Designing an antibody against the toxin CcdB

How does an antibody grip a surface where greasy side chains lie among charged ones? Nonpolar groups gain from being covered, but charged groups pay for the water they lose unless they find a suitable partner. That is the problem at this site on the toxin CcdB from Sphingomonadales. Every structure and outcome here is a computational prediction, untested by experiment.

Here is the target: MARFDYYAMPDGSGFWVDCQTELMEHYATRFVAPLVPSEDAPKPSATPLNPRFEIAGRDYELLTQFAGTIPVSELGRPVGTLESQRYAIINALDFLISGV

And here is the starting antibody Fv: VH: QVQLVQSGAEVKKPGASVKVSCKASGYSFTGYAMHWVRQAPGQGLEWMGEIFPAMGLTNYNEKFNTRVTMTRDTSTSTVYMELSSLRSEDTAVYYCVLLIETETGELKSYWGQGTTVTVSS VL: DIQLTQSPSFLSASVGDRVTITCSASTSISKLEWYQQKPGKAPKLLIYTVSNLQSGVPSRFSGSGSGTEFTLTISSLQPEDFATYYCHQHTFLGATFGQGTKLEIK

H: and L: mark the antibody's heavy and light chains, and residues without a prefix belong to the target. Numbering runs sequentially along each chain and follows no antibody scheme.

In the starting model, L:Phe92 rests on a nonpolar patch of Met9, Trp16, Pro34, Val36, Leu63 and Phe66. H:Met55 lies against Trp16 and Ile70, while H:Leu57 and L:Leu93 touch Phe66. The site's charged residues include Asp11, Glu39, Asp40, Arg58 and Glu74. Each variant is built on the best design so far, which we call the parent, and is compared with it.

We begin with L:p.Lys31Arg, a swap predicted to be neutral for affinity. In CDR-L1, the lysine donates a hydrogen bond to the backbone of Gly12. Arginine keeps that bond and adds some packing on the same glycine. Either long cation seems able to do the job, and the parent stays as it is.

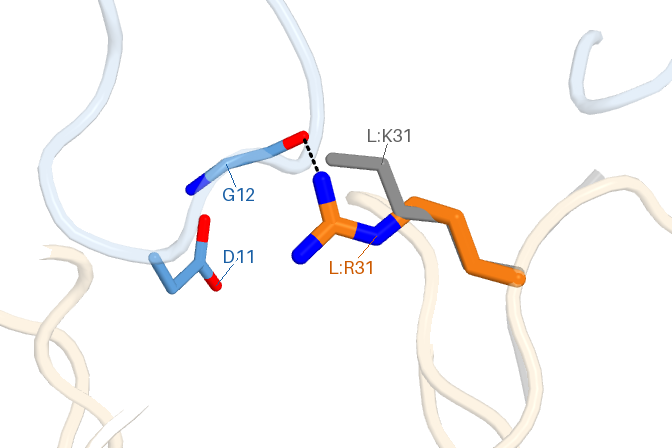
L:p.Lys31Arg near Asp11 and Gly12, with the old side chain in gray, the new one in orange and target residues in blue. These views use one predicted model apiece and draw its polar contacts as dashes; the text counts only contacts that most of the models share.

If we introduce H:p.Ser28Thr, binding is expected to weaken. This CDR-H1 serine hydrogen-bonds to Glu74. Threonine also has a hydroxyl, so its extra methyl may disturb the geometry, but the complex is too uncertain to show that. We keep the serine.

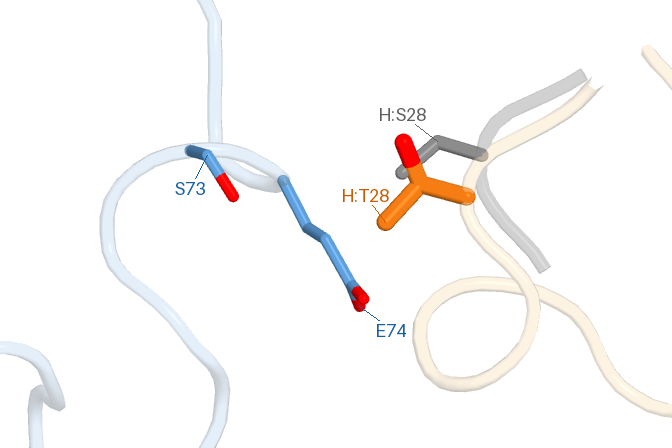
H:p.Ser28Thr beside the target's Ser73 and Glu74.

The variant combining H:p.Gly31Asp, H:p.Leu57Asn and L:p.Phe92Leu is computed to have much lower affinity. In the parent, the backbone of H:Gly31 bonds to Glu74, H:Leu57 leans on Phe66, and L:Phe92 covers the nonpolar patch. The variant cannot be placed reliably. An acid near Glu74, an amide against Phe66 and the loss of a ring could each hurt, and we cannot separate them. All are dropped.

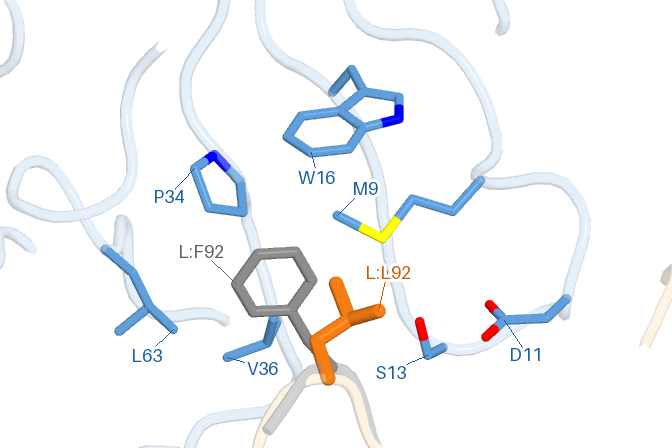
L:p.Phe92Leu laid onto the parent's pose, among target residues including Met9, Trp16, Pro34 and Val36.

The H:p.Ala33Phe variant should, by prediction, bind more tightly than the parent. The alanine in CDR-H1 has no lasting contact with the target, and the phenylalanine only grazes Asp11. The new packing appears in CDR-H2, where H:Phe52 now meets Trp16 and Ile70 and H:Met55 reaches Gly68. The ring may act indirectly, propping that loop against the target. This becomes the parent.

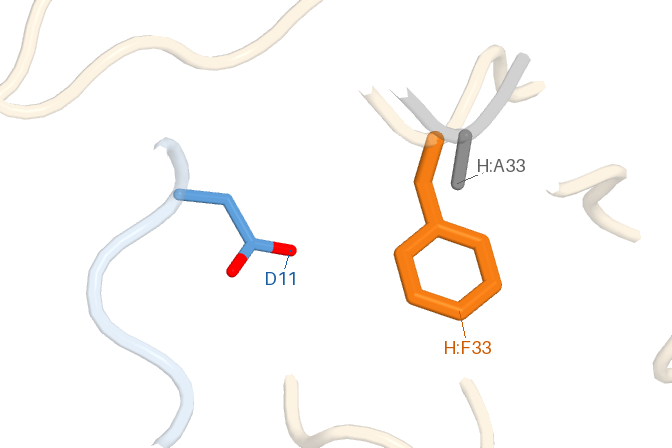
H:p.Ala33Phe with the target's Asp11.

Now take H:p.Phe33Gly, for which modelled binding worsens. The light touch on Asp11 goes, H:Phe52 leaves Trp16 and Ile70, and H:Glu50 ends up near Asp11, acid beside acid. That supports the idea that bulk here organizes the neighbouring side chains. The phenylalanine stays.

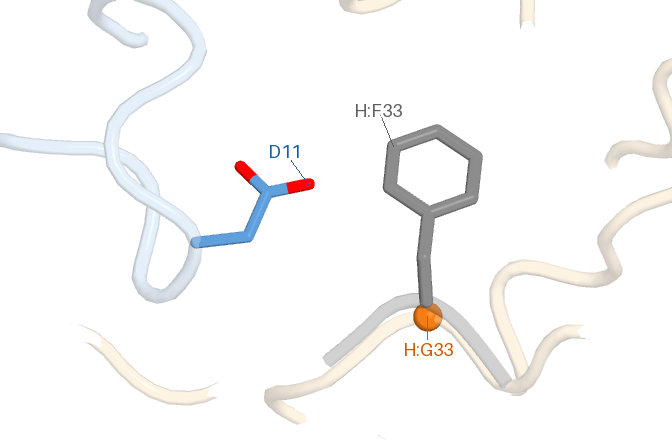
H:p.Phe33Gly with the target's Asp11.

Next, H:p.Phe29Tyr keeps predicted binding steady. Either ring in this CDR-H1 position only brushes Glu74, and the added hydroxyl finds no new partner on the target. The parent is unchanged.

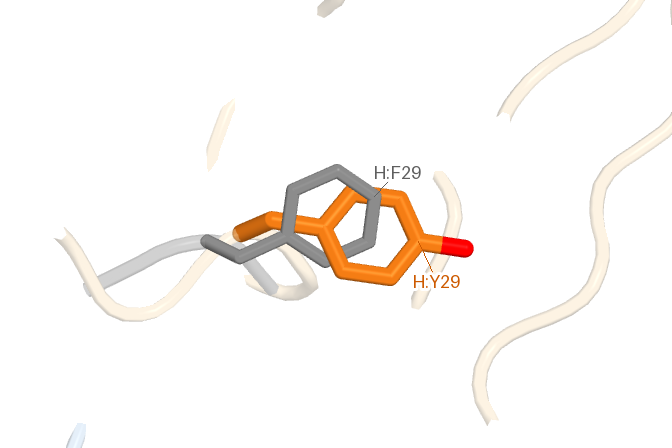
H:p.Phe29Tyr, with no target residue near enough to draw.

The H:p.Met55Asn swap sharply reduces predicted affinity. The parent's methionine spreads over Trp16, Gly68 and Thr69, and with asparagine no dependable binding arrangement emerges. A short, polar amide probably cannot cover that surface, and would be costly to take out of water. We retain methionine.

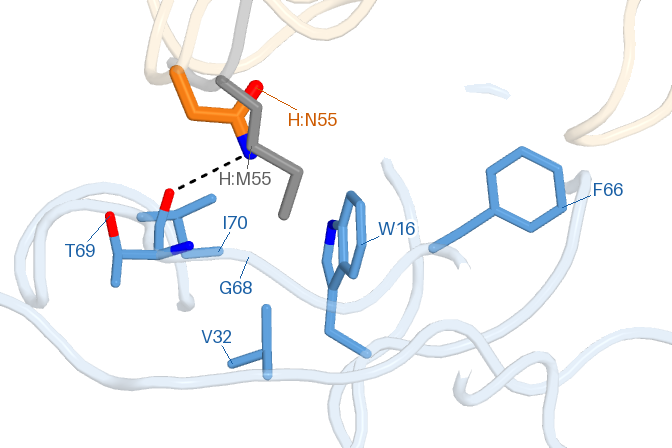
H:p.Met55Asn among target residues including Trp16, Gly68, Thr69 and Ile70.

If H:p.Gly31Lys goes in, binding is expected to weaken greatly. Glycine offers a backbone hydrogen bond to Glu74, whereas the lysine variant has no trustworthy pose. You might expect a cation to suit that acid, but both charges have now appeared here in poor variants, although aspartate came with other swaps. Perhaps the position needs glycine's small size or backbone freedom. The glycine remains.

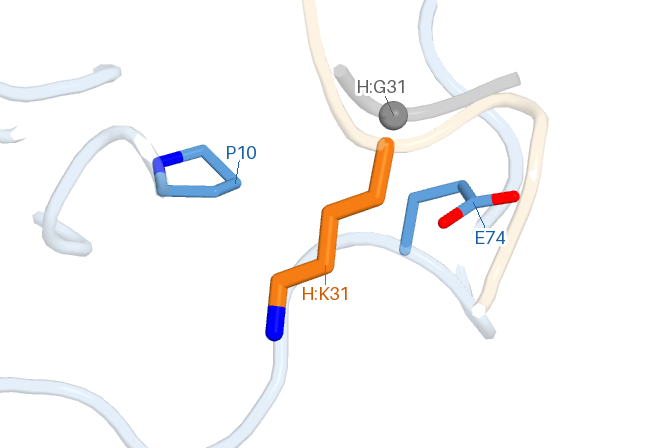
H:p.Gly31Lys laid onto the parent's pose, near the target's Pro10 and Glu74.

Variant H:p.Thr102Arg is computed to have higher affinity. Neither residue at this CDR-H3 position holds a steady contact with the target, and elsewhere L:His90 loses its packing against Asp11. The contacts do not explain the gain. We carry the arginine forward in the new parent.

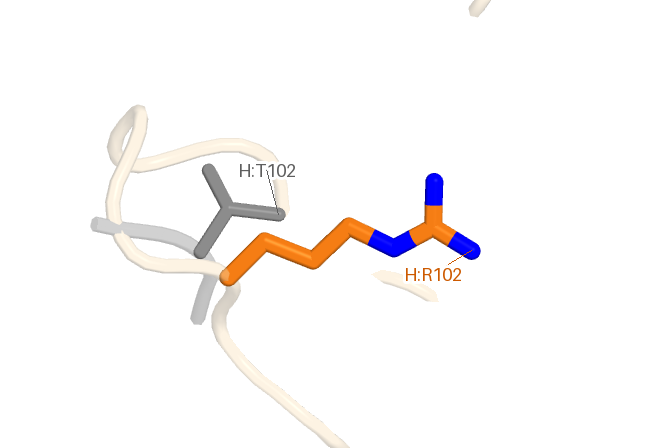
H:p.Thr102Arg, with no target residue close enough to show.

With H:p.Glu101Leu, the antibody is predicted to bind about as well as the parent. Both residues make a backbone-to-backbone hydrogen bond with Pro10 and lie against Asp11 and Gly12. CDR-H3 seems to rely on its main chain here, which would explain why side chains so different can serve. The swap is not adopted.

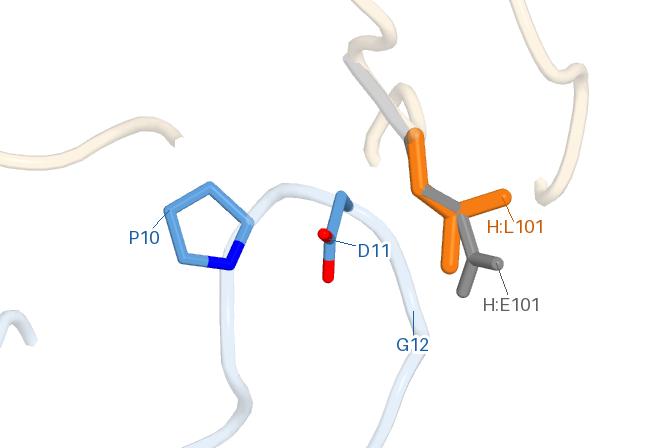
H:p.Glu101Leu alongside the target's Pro10, Asp11 and Gly12.

Consider H:p.Ala54Val, L:p.Ser28Asp and L:p.Phe92Trp together: modelled binding becomes far worse. In the parent, H:Ala54 skims Thr69, Ile70 and Pro71, L:Ser28 just reaches Glu39, and L:Phe92 occupies the nonpolar patch. The variant's placement is uncertain. Tryptophan or valine might crowd the interface, and aspartate might repel Glu39, but we cannot blame any one swap. None is kept.

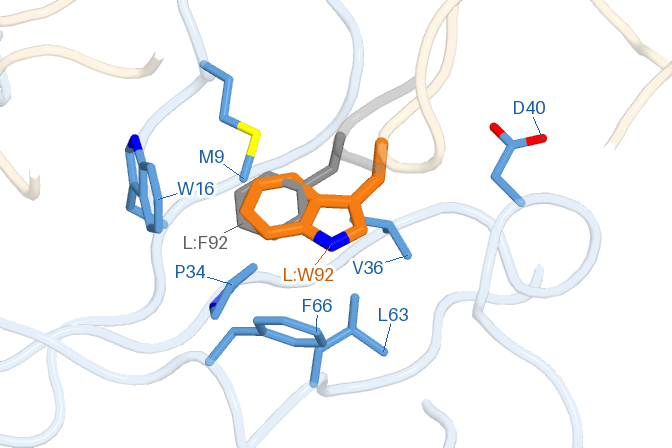
L:p.Phe92Trp among target residues including Met9, Trp16, Val36 and Phe66.

In CDR-L1, L:p.Ser30Glu lowers predicted binding steeply. The serine hydrogen-bonds to Arg58, so glutamate could in principle form a salt bridge, yet no convincing complex results. Glu39 and Asp40 are also nearby, and their repulsion may outweigh the attraction of Arg58. The parent stands.

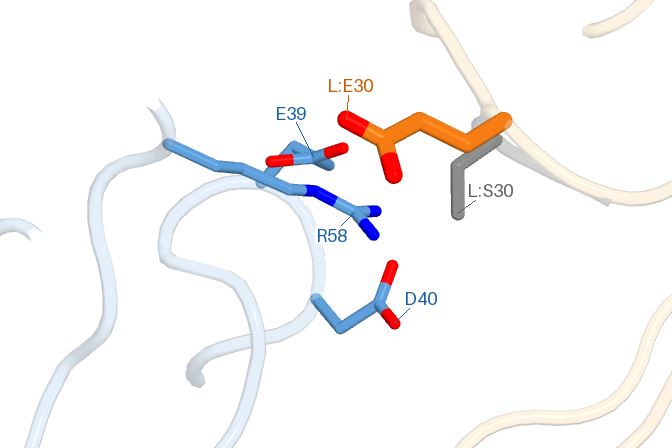
L:p.Ser30Glu laid onto the parent's pose, with the target's Glu39, Asp40 and Arg58.

The L:p.Leu93Trp swap reduces computed affinity. Tryptophan in this CDR-L3 position touches Pro42 and Phe66 just as leucine does, and L:Ser30 even gains packing against Glu39 and hydrogen bonds to Asp40. These contacts leave the loss unexplained, though the large ring may fit less comfortably. We stay with leucine.

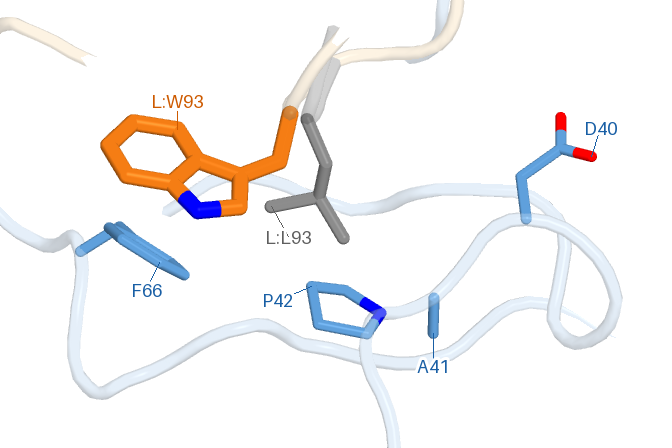
L:p.Leu93Trp near the target's Asp40, Ala41, Pro42 and Phe66.

If we introduce L:p.Ile29Arg, L:p.Ser30Arg and L:p.Lys31Arg together, binding is expected to improve. Where isoleucine has no stable contact, L:Arg29 forms a salt bridge with Asp40 and a hydrogen bond to the backbone of Glu39. L:Arg30 gives up serine's hydrogen bond to Arg58 and pairs with Glu39, while lying against Arg58 despite their like charges. L:Arg31 keeps the bond to the backbone of Gly12, packs there, and also bonds to the backbone of Asp11.

A positive loop plausibly complements this acidic edge, which also fits the result with glutamate at L:30. L:p.Lys31Arg alone is neutral in the starting design, hinting that its neighbours matter, but the credit belongs to the set. This variant becomes the parent.

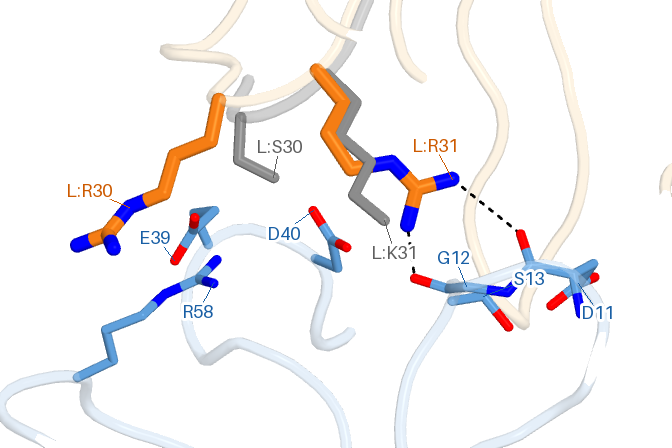
L:p.Ser30Arg and L:p.Lys31Arg with target residues including Asp11, Gly12, Glu39, Asp40 and Arg58.

Variant L:p.Phe92Ala comes out with far lower predicted affinity. The parent's ring touches Met9, Trp16, Pro34, Val36 and Phe66, while alanine reaches only Met9. This time the position changes alone, so we can reasonably infer that covering the patch anchors the interface. Phenylalanine is retained.

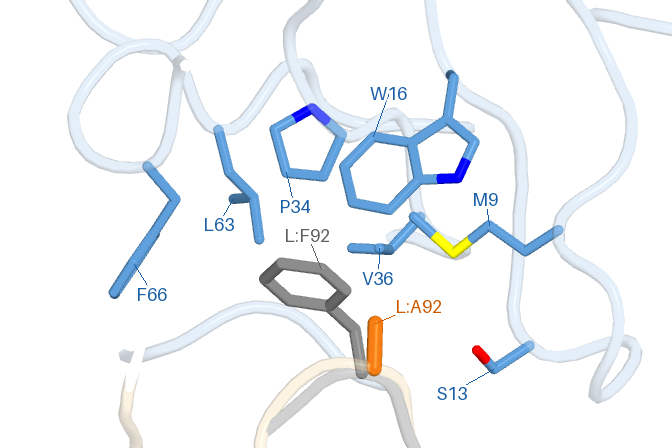
L:p.Phe92Ala among target residues including Met9, Trp16, Pro34, Val36 and Phe66.

The variant carrying H:p.Tyr32His, H:p.Met55Leu and H:p.Glu101Leu is expected to bind about as well as the parent. Histidine rests on Pro10 as tyrosine does, and H:Leu101 preserves the glutamate's contacts. H:Leu55 covers Trp16, Gly68 and Thr69 like methionine and adds Ile70, which H:Phe52 releases. Set beside the asparagine result, this suggests that H:55 needs nonpolar bulk, although effects within the group could cancel. We keep the parent.

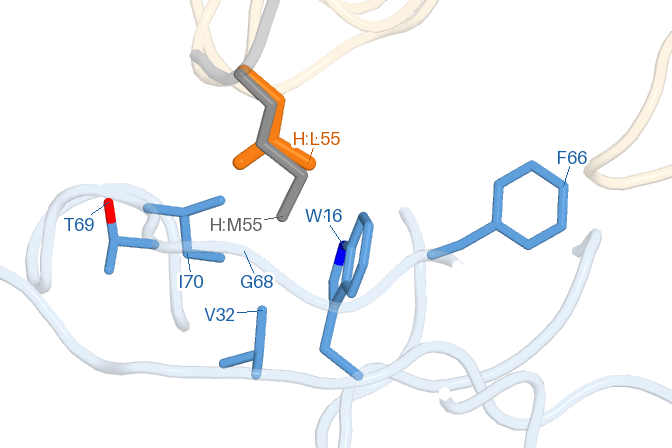
H:p.Met55Leu among target residues including Trp16, Gly68, Thr69 and Ile70.

The best design overall therefore carries H:p.Ala33Phe, H:p.Thr102Arg, L:p.Ile29Arg, L:p.Ser30Arg and L:p.Lys31Arg. It is predicted to bind far better than the starting antibody, and its interface is modelled with confidence.

Here is its sequence: VH: QVQLVQSGAEVKKPGASVKVSCKASGYSFTGYFMHWVRQAPGQGLEWMGEIFPAMGLTNYNEKFNTRVTMTRDTSTSTVYMELSSLRSEDTAVYYCVLLIERETGELKSYWGQGTTVTVSS VL: DIQLTQSPSFLSASVGDRVTITCSASTSRRRLEWYQQKPGKAPKLLIYTVSNLQSGVPSRFSGSGSGTEFTLTISSLQPEDFATYYCHQHTFLGATFGQGTKLEIK

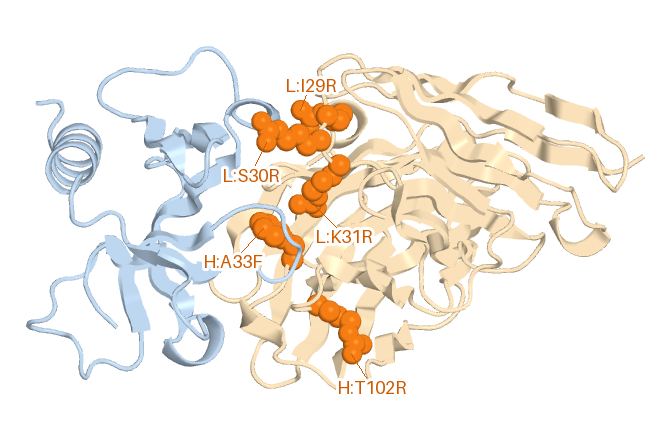
The whole final complex, with the target in pale blue, the antibody in pale orange and the side chains that differ from the start as orange spheres.

So what does this target want? The predictions favor well-fitted nonpolar cover around Trp16 and Phe66: phenylalanine at L:92, methionine or perhaps leucine at H:55, and leucine at L:93, accompanied by H:Phe52 and H:Leu57. Phenylalanine at H:33 appears to support that packing. Around it, they favor arginines across L:29 to L:31, facing Glu39, Asp40 and the backbone of Asp11 and Gly12, and small residues facing Glu74, where H:Ser28, H:Thr30 and H:Gly31 supply hydrogen bonds. They also favor arginine at H:102, for no visible reason, while H:101 holds Pro10 through its backbone as either glutamate or leucine.

The same predictions argue against stripping the ring from L:92 or H:33, placing a short polar residue at H:55, or bringing an acid to L:30. They also discourage enlarging H:Ser28 to threonine, H:Gly31 to lysine or L:Leu93 to tryptophan, where the smaller residue already seems to suit the surface.